The site on the HPr domain-containing protein from Eubacteriales posed a problem of mixed chemistry. Exposed leucine and isoleucine side chains on its helices lay beside a serine, a glycine and loops bearing tyrosine, methionine, threonine and arginine, so a binder had to cover nonpolar surface while accommodating polar and charged groups. Variants of a 93-residue helical minibinder were ranked against this site. All structures and effects on binding were computed rather than measured, and may be mistaken.

Target sequence: MYGEQRRGIDVMVRAELIVMNEQGIHLGPANTIANLADKFESQIHFKTEYMDVSAKSIINLISGTFRQGDKIICECIGPDEEEALAAMKDLLSGDLEEKKI

Starting binder sequence: SKSKKEIEKYYKKARKIILKAAKEAIKEGATEEEARKMIIKAVVEAIDLMKDNGFSDREILNILMRALKELLKQPLFKEVAEELLKKLNDLLN

Structure prediction before any mutation:
Amino acid sequence: MYGEQRRGIDVMVRAELIVMNEQGIHLGPANTIANLADKFESQIHFKTEYMDVSAKSIINLISGTFRQGDKIICECIGPDEEEALAAMKDLLSGDLEEKKI
Amino acid sequence: SKSKKEIEKYYKKARKIILKAAKEAIKEGATEEEARKMIIKAVVEAIDLMKDNGFSDREILNILMRALKELLKQPLFKEVAEELLKKLNDLLN
């Protein structure tokens, strides 16, 4: 699946992201992520080797207990998947405690 | 919103999912970090089960917090349970 050419087949886009926020994804950062994710039509998922959570769900994000340095796979599936992925990359690259949407 | 009877039914279901993962972690001789991952996976599964059955976020939070308190007595799970309880309580309030 992941080795396929995207031309003619639009399965999904994905990227490996690292949680940079010192305190991980707690209530504030989770709300920020979910609010941004909700602006896209695409499904947005944060995956690890043991779980898969919707980035649009604050309770899922918090329950995933993501810590600083955690490696996640962000997968986006839908009509605006490229834009959704770019937005998630940009948001997670900074300190979520200080970002406001 | 769900009736008290349905809340109690799903509390028992969520508790069962979480305690099954805890029992598996103990049986496998899991490290604290491995046990943490198994509990988080079980909690996410319980959330999805309740969402699929029409529970609100507030109902799910209350059910999860009751179930997670069961883990506080087990040293292997104390830290992950405390972390989850704190984060979920922040969302509830």
């Amino acid at each position: 699946m992941y080795g396929e050419q995207r031309r003619g087949i639009d399965v999904m886009v994905r990227a490996e992201l690292i949680v940079m926020n010192e305190q991980g994804i707690h209530l504030g950062p989770a709300n920020t992520i979910a609010n941004l994710a909700d602006k896209f039509e695409s499904q947005i998922h944060f995956k690890t080797e043991y779980m898969d959570v919707s980035a649009k769900s604050i309770i899922n994000l918090i329950s995933g207990t993501f810590r600083q340095g955690d490696k996640i796979i962000c997968e986006c599936i839908g009509p605006d998947e490229e834009e959704a992925l770019a937005a998630m990359k940009d948001l997670l690259s900074g300190d979520l405690e200080e970002k406001k949407i | 919103s769900k009736s008290k009877k349905e809340i109690e039914k799903y509390y028992k279901k969520a508790r069962k999912i979480i305690l099954k993962a805890a029992k598996e972690a103990i049986k496998e001789g899991a490290t604290e970090e491995e046990a943490r991952k198994m509990i988080i996976k079980a909690v996410v599964e319980a959330i999805d089960l309740m969402k699929d059955n029409g529970f609100s976020d507030r109902e799910i939070l209350n059910i999860l917090m009751r179930a997670l308190k069961e883990l506080l007595k087990q040293p292997l799970f104390k830290e992950v349970a405390e972390e989850l309880l704190k984060k979920l309580n922040d969302l509830l309030n």

In the starting model, binder helix 2 ran across target Y50, M51 and V53 and reached T65 and R67. Helix 3 touched target I59, and helix 4 extended from target R67 to a nonpolar patch formed by L27, I58, I59 and I62. Each candidate carried one binder mutation and was compared with the parent sequence, meaning the best design up to that point.

K41W, in helix 2, scored far below the parent sequence. The lysine had rested against target Y50, and the tryptophan variant could not be placed reliably on the target. A rigid indole may have fitted poorly where a flexible, charged side chain had been.

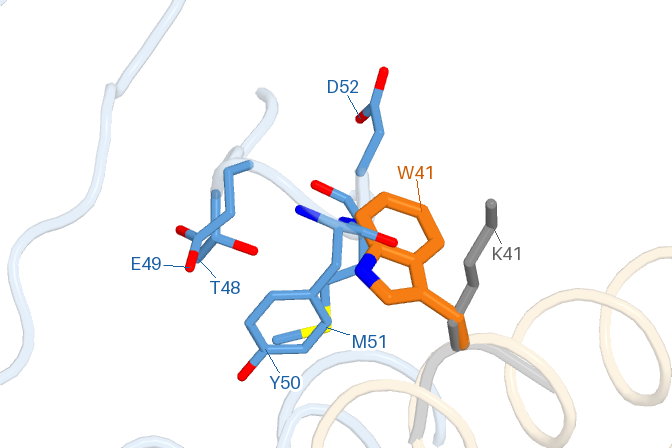
K41W laid onto the parent pose near target Y50 and M51, with the old side chain in gray, the new one in orange and target residues in blue. Dashes in these pictures mark polar contacts in a single prediction; the text goes by what most predictions agree on, which may be fewer bonds.

With R36K, also in helix 2, predicted affinity fell sharply. The arginine had hydrogen-bonded to both the backbone and the side chain of target T65, and no dependable binding mode emerged with lysine. Because the charge was preserved, the loss suggested that the reach and multiple hydrogen-bond donors of the guanidinium group mattered.

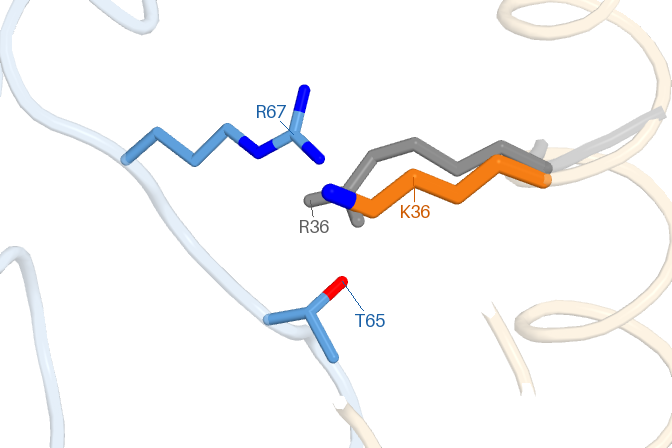
R36K laid onto the parent pose, with target T65 and R67.

The helix 4 mutation L84S was computed to be unfavorable. Leucine had covered target S63 and T65, whereas the position of the serine variant was uncertain. Even polar residues present carbon surface for packing, and serine was probably too short to cover it.

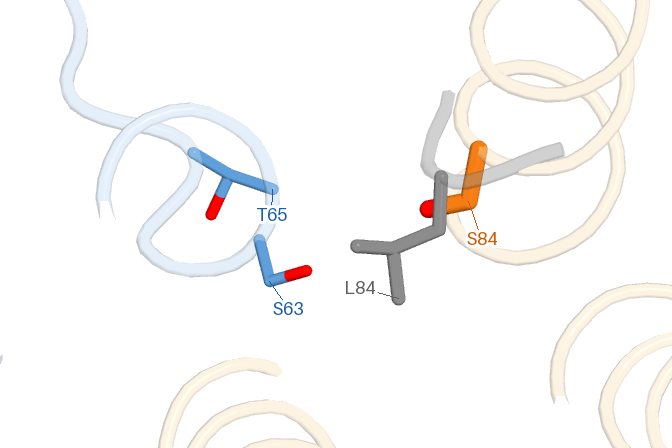
L84S laid onto the parent pose beside target S63 and T65.

K41M underperformed by a wide margin in silico. Methionine resembles the aliphatic stem of the lysine that had lain on target Y50, yet it gave no well-defined complex. Together with the tryptophan result, this hinted that the charge or polarity of lysine contributed, although the Y50 contact alone did not show how.

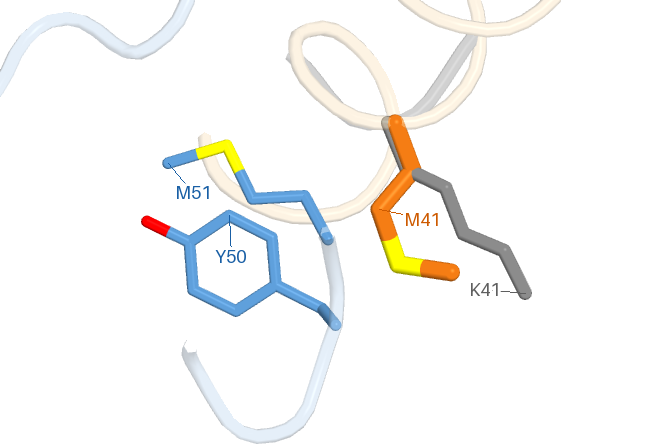
K41M laid onto the parent pose, with target Y50 and M51.

I40S, in helix 2, scored far above the parent sequence. Isoleucine had packed against target Y50, M51, G64 and T65. Serine kept the packing on T65 and formed hydrogen bonds to its side chain and to the backbone of target S63 and G64. Nearby, binder R36 gained packing on target T65, and binder V44 on target M51 and S63. A small hydroxyl side chain appeared to suit the end of this target helix, where backbone groups were available for bonding, and may have let its neighbors settle closer. The mutation was carried forward.

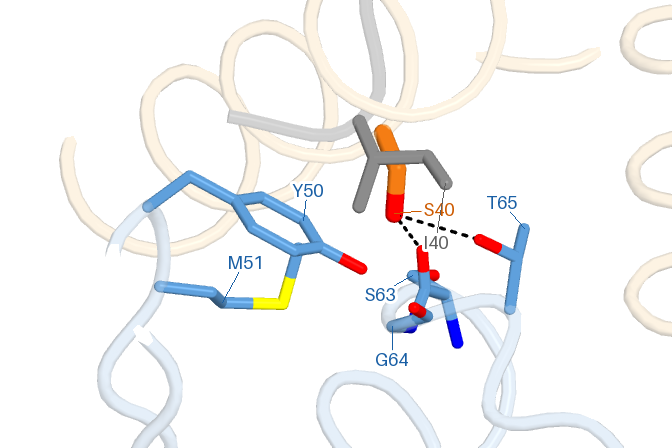
I40S among target Y50, M51, S63, G64 and T65.

For S40Q, predicted binding was much weaker. Where serine had bonded to target S63, G64 and T65, glutamine left the binder without a trustworthy pose. Polarity alone therefore seemed insufficient, presumably because the longer side chain could not fit its amide into the same space.

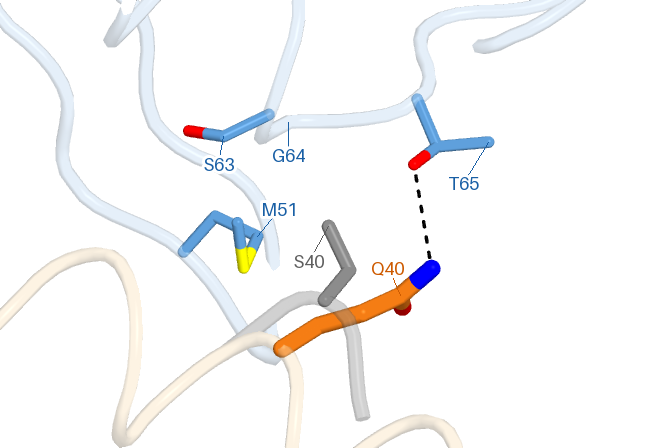
S40Q with target M51, S63, G64 and T65.

In helix 3, I60Q was computed to be strongly unfavorable. The binder isoleucine had packed against target I59, which the glutamine only grazed. The likely cost was the loss of hydrophobic cover over a side chain that offers an amide no bonding partner.

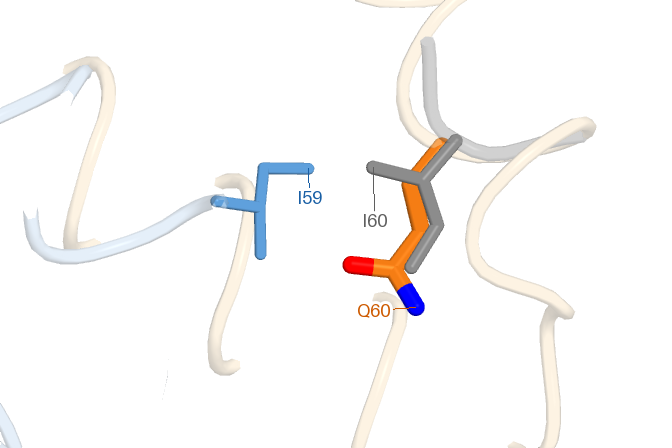
Binder I60Q next to target I59.

K87V, in helix 4, caused a large fall in predicted affinity. The parent lysine lay along target H26 and I62, and no convincing arrangement was found with valine. A short, β-branched residue probably could not span that distance, and it is also less favorable within a helix.

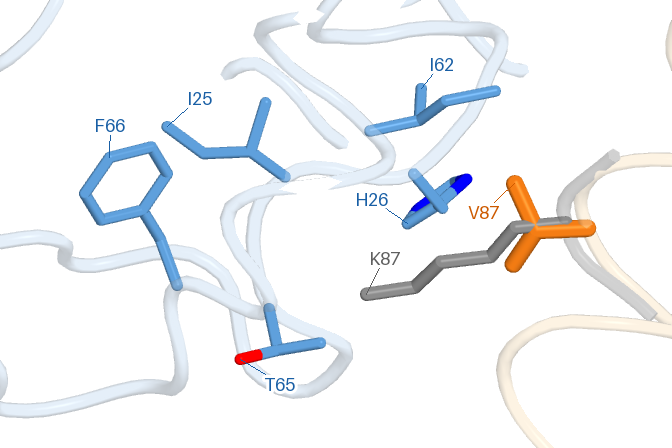
K87V laid onto the parent pose near target I25, H26, I62, T65 and F66.

The charge reversal E33R, in helix 2, scored far below the parent sequence. Glutamate had made only marginal contact with target R67, and arginine made no lasting contact with the target. These contacts did not explain so large an effect, though longer-range repulsion from target R67 or binder R36 was plausible.

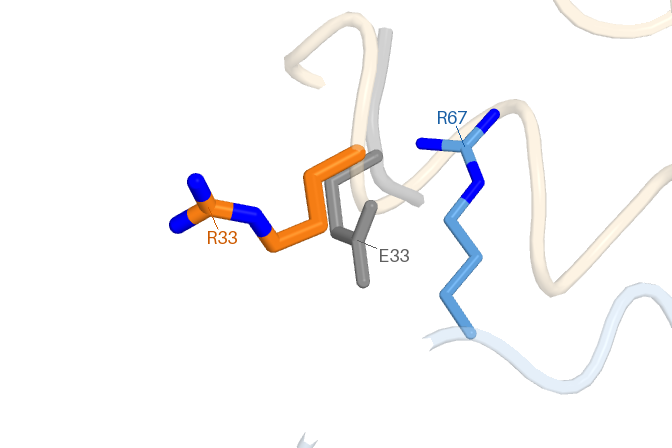
E33R and target R67.

I47L, in helix 2, markedly underperformed in silico. Leucine retained the packing on target I59 and added target N60, while binder R36 gained a salt bridge to target D70. However, binder V44 lost its contact with target M51, as did binder L88 with target I62. The differently branched side chain may have nudged the helices out of their fit, so that the local gain was paid for elsewhere.

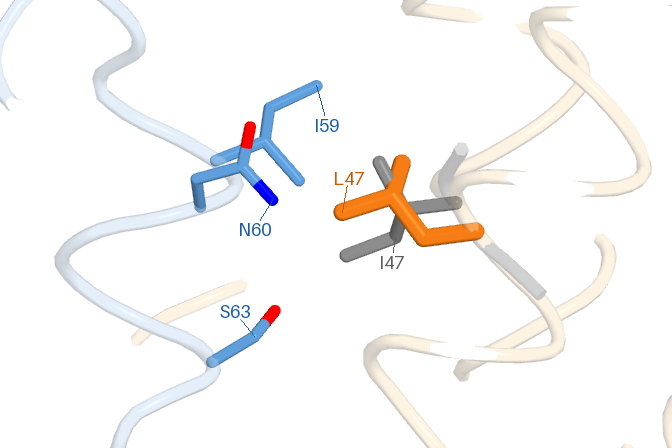
I47L with target I59, N60 and S63.

With L91T, near the end of helix 4, predicted binding was weaker. Leucine had spanned target L27, I58, I59 and I62, but threonine reached only L27. Binder I60 also came away from target I59, which binder D57 now touched. The smaller, partly polar side chain seemed unable to cover this hydrophobic patch.

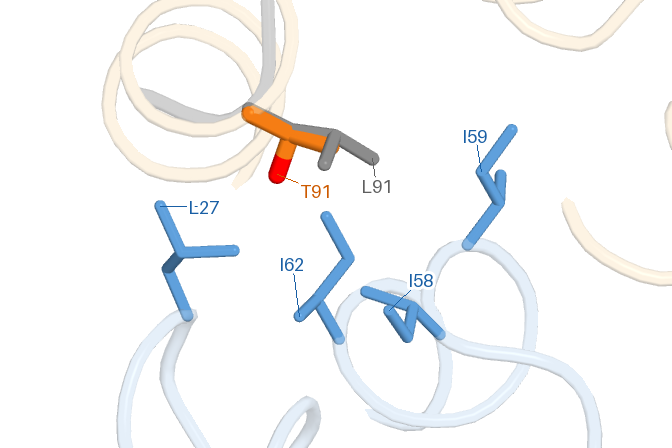
L91T facing target L27, I58, I59 and I62.

I47A, in helix 2, outperformed the parent sequence in silico. Alanine scarcely reached target I59, against which isoleucine had packed. Binder D57 came into contact with I59, while binder K87 lost its contact with target H26. Those exchanges did not clearly account for the gain, but alongside the leucine result they suggested that bulk at position 47 hindered the seating of the surrounding helices. This candidate, carrying both I40S and I47A, became the parent sequence.

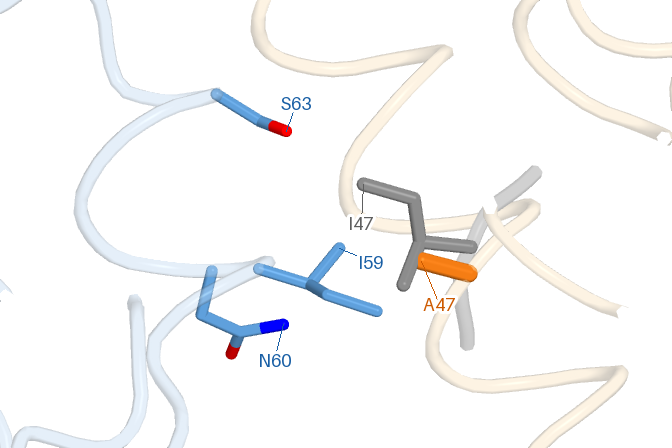
I47A with target I59, N60 and S63.

K87R left predicted affinity essentially unchanged. Like lysine, arginine packed on target I62 and sat near the positive charge of target R67. It added hydrogen bonds to the backbone of target I25 and I62, but binder S40 lost its bond to the backbone of target G64, and these changes may have offset each other. The position thus accepted another long, basic side chain, although the parent sequence kept lysine.

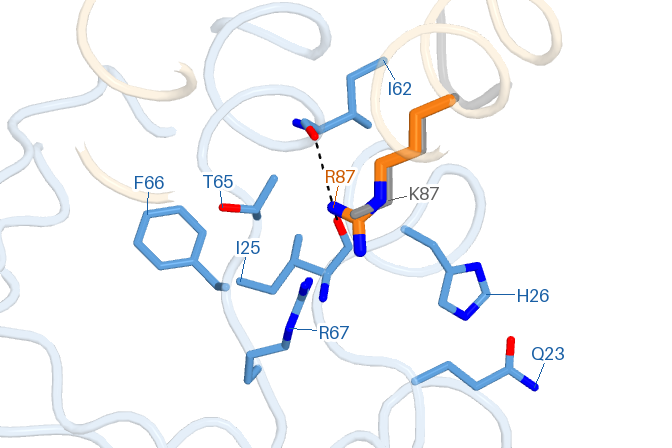
K87R with target I25, H26, I62 and R67 among the surrounding residues.

L84D was computed to be highly unfavorable. The binder shifted on the target, so that the aspartate lay against target I59, whereas leucine had covered S63 and T65. Binder R36 lost its hydrogen bonds and packing with target T65. Burying a carboxylate without a compensating charge is costly, which could explain why the original arrangement was abandoned.

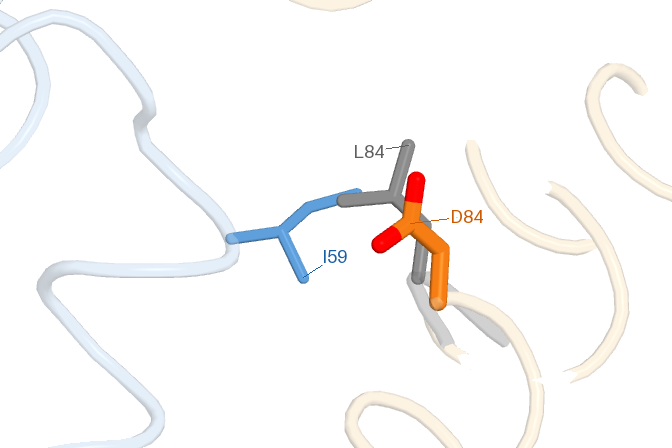
L84D near target I59, with the parent binder laid onto the new pose.

At the same position, L84T scored far below the parent sequence. Threonine gave up the packing on target S63 and merely brushed T65. Binder S40 exchanged its hydrogen bond to target G64 for simple packing, and binder L91 lost target I59. A salt bridge from binder E33 to target R67 did not compensate, nor did binder K87 moving away from that arginine and touching target H26. Serine, aspartate and threonine all pointed to a need for a larger, nonpolar side chain at position 84.

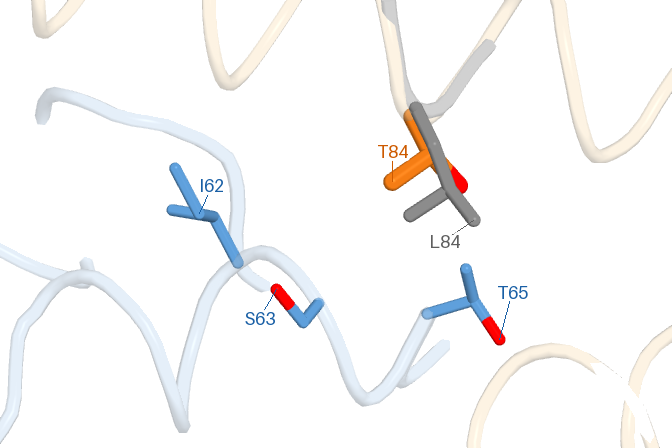
L84T with target I62, S63 and T65.

On introducing S40V, predicted affinity fell steeply. Valine packed against target M51 and G64 but had no hydroxyl to reproduce the bonds from serine to target S63, G64 and T65. Packing was also lost between binder R36 and target T65, and between binder L88 and target I62. As with isoleucine, a branched hydrocarbon appeared to match this polar stretch poorly.

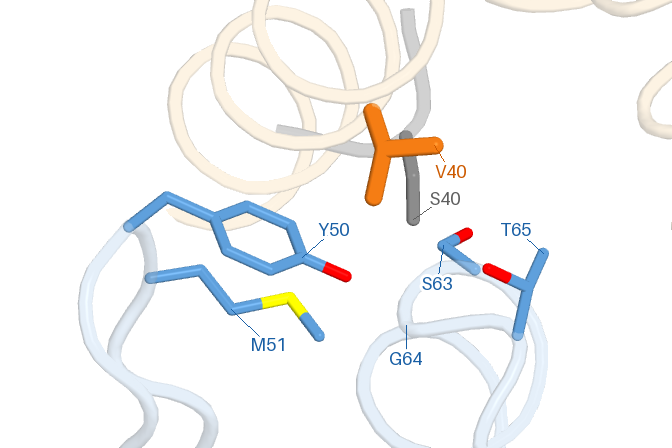
S40V among target Y50, M51, S63, G64 and T65.

K78R, in helix 4, scored about level with the parent sequence and was not retained. Neither side chain engaged the target consistently, so little effect was to be expected from an exchange that preserved the charge.

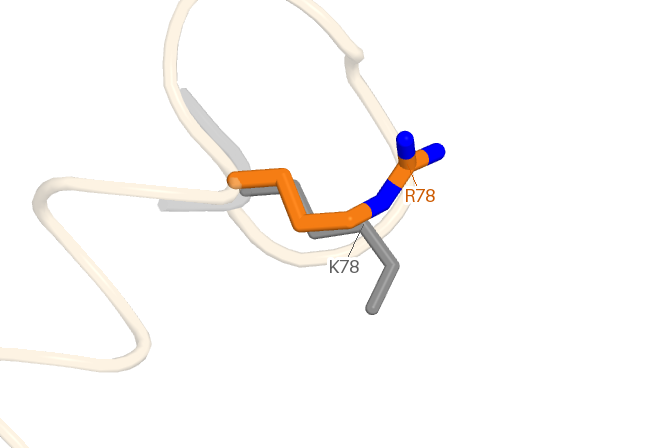
K78R on the binder, with no target residue close enough to be drawn.

E83Q, in helix 4, gave weaker predicted binding. Glutamate had formed a salt bridge with target R67, whereas glutamine only skimmed target T65. Binder E33 took up a salt bridge with R67, and binder K87 no longer sat close to that charge, but neither change made up the difference. Since glutamine is nearly the same size as glutamate, the negative charge was probably the useful feature.

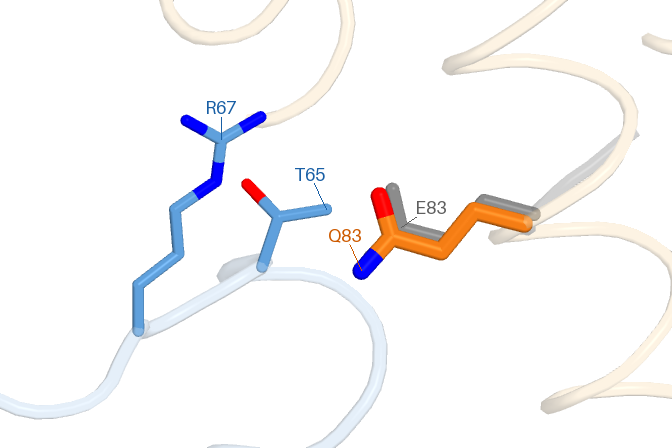
E83Q with target T65 and R67.

The best design overall was the starting sequence with I40S and I47A. It scored far above the start, and its interface was predicted with confidence.

Final binder sequence: SKSKKEIEKYYKKARKIILKAAKEAIKEGATEEEARKMISKAVVEAADLMKDNGFSDREILNILMRALKELLKQPLFKEVAEELLKKLNDLLN

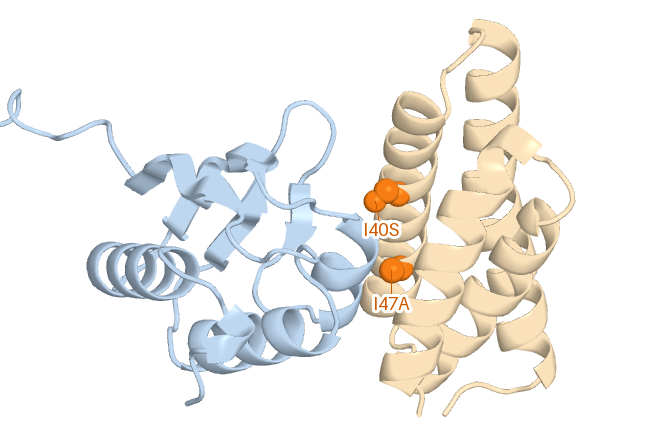
The whole final complex, with the target in pale blue, the binder in pale orange and the side chains changed by I40S and I47A as orange spheres.

Taken together, the predictions favored a binder that met the target stretch from S63 to T65 with closely fitted hydrogen bonds. Serine at binder position 40 ranked far above isoleucine, valine and glutamine, and arginine at position 36 could not be replaced by lysine. Around this polar center they favored hydrophobic cover, with binder L84 over target S63 and T65, binder I60 on target I59, and binder L91 across target L27, I58, I59 and I62. Binder V44, L61 and L88 added packing and binder D48 hydrogen-bonded to target N60, although these positions were not varied. At binder position 47, alanine was preferred to isoleucine or leucine despite making less contact.

Among the charged binder residues, the predictions favored glutamate at 83 opposite target R67, glutamate over arginine at 33, lysine at 41 and a long, basic side chain at 87. They disfavored bulk at positions 40 and 47, polar replacements at 60, 84 and 91, and hydrophobic replacements of the lysines at 41 and 87. Even conservative exchanges such as R36K and I47L carried large predicted penalties, suggesting that this site was sensitive to the shape of a side chain as well as its chemical class.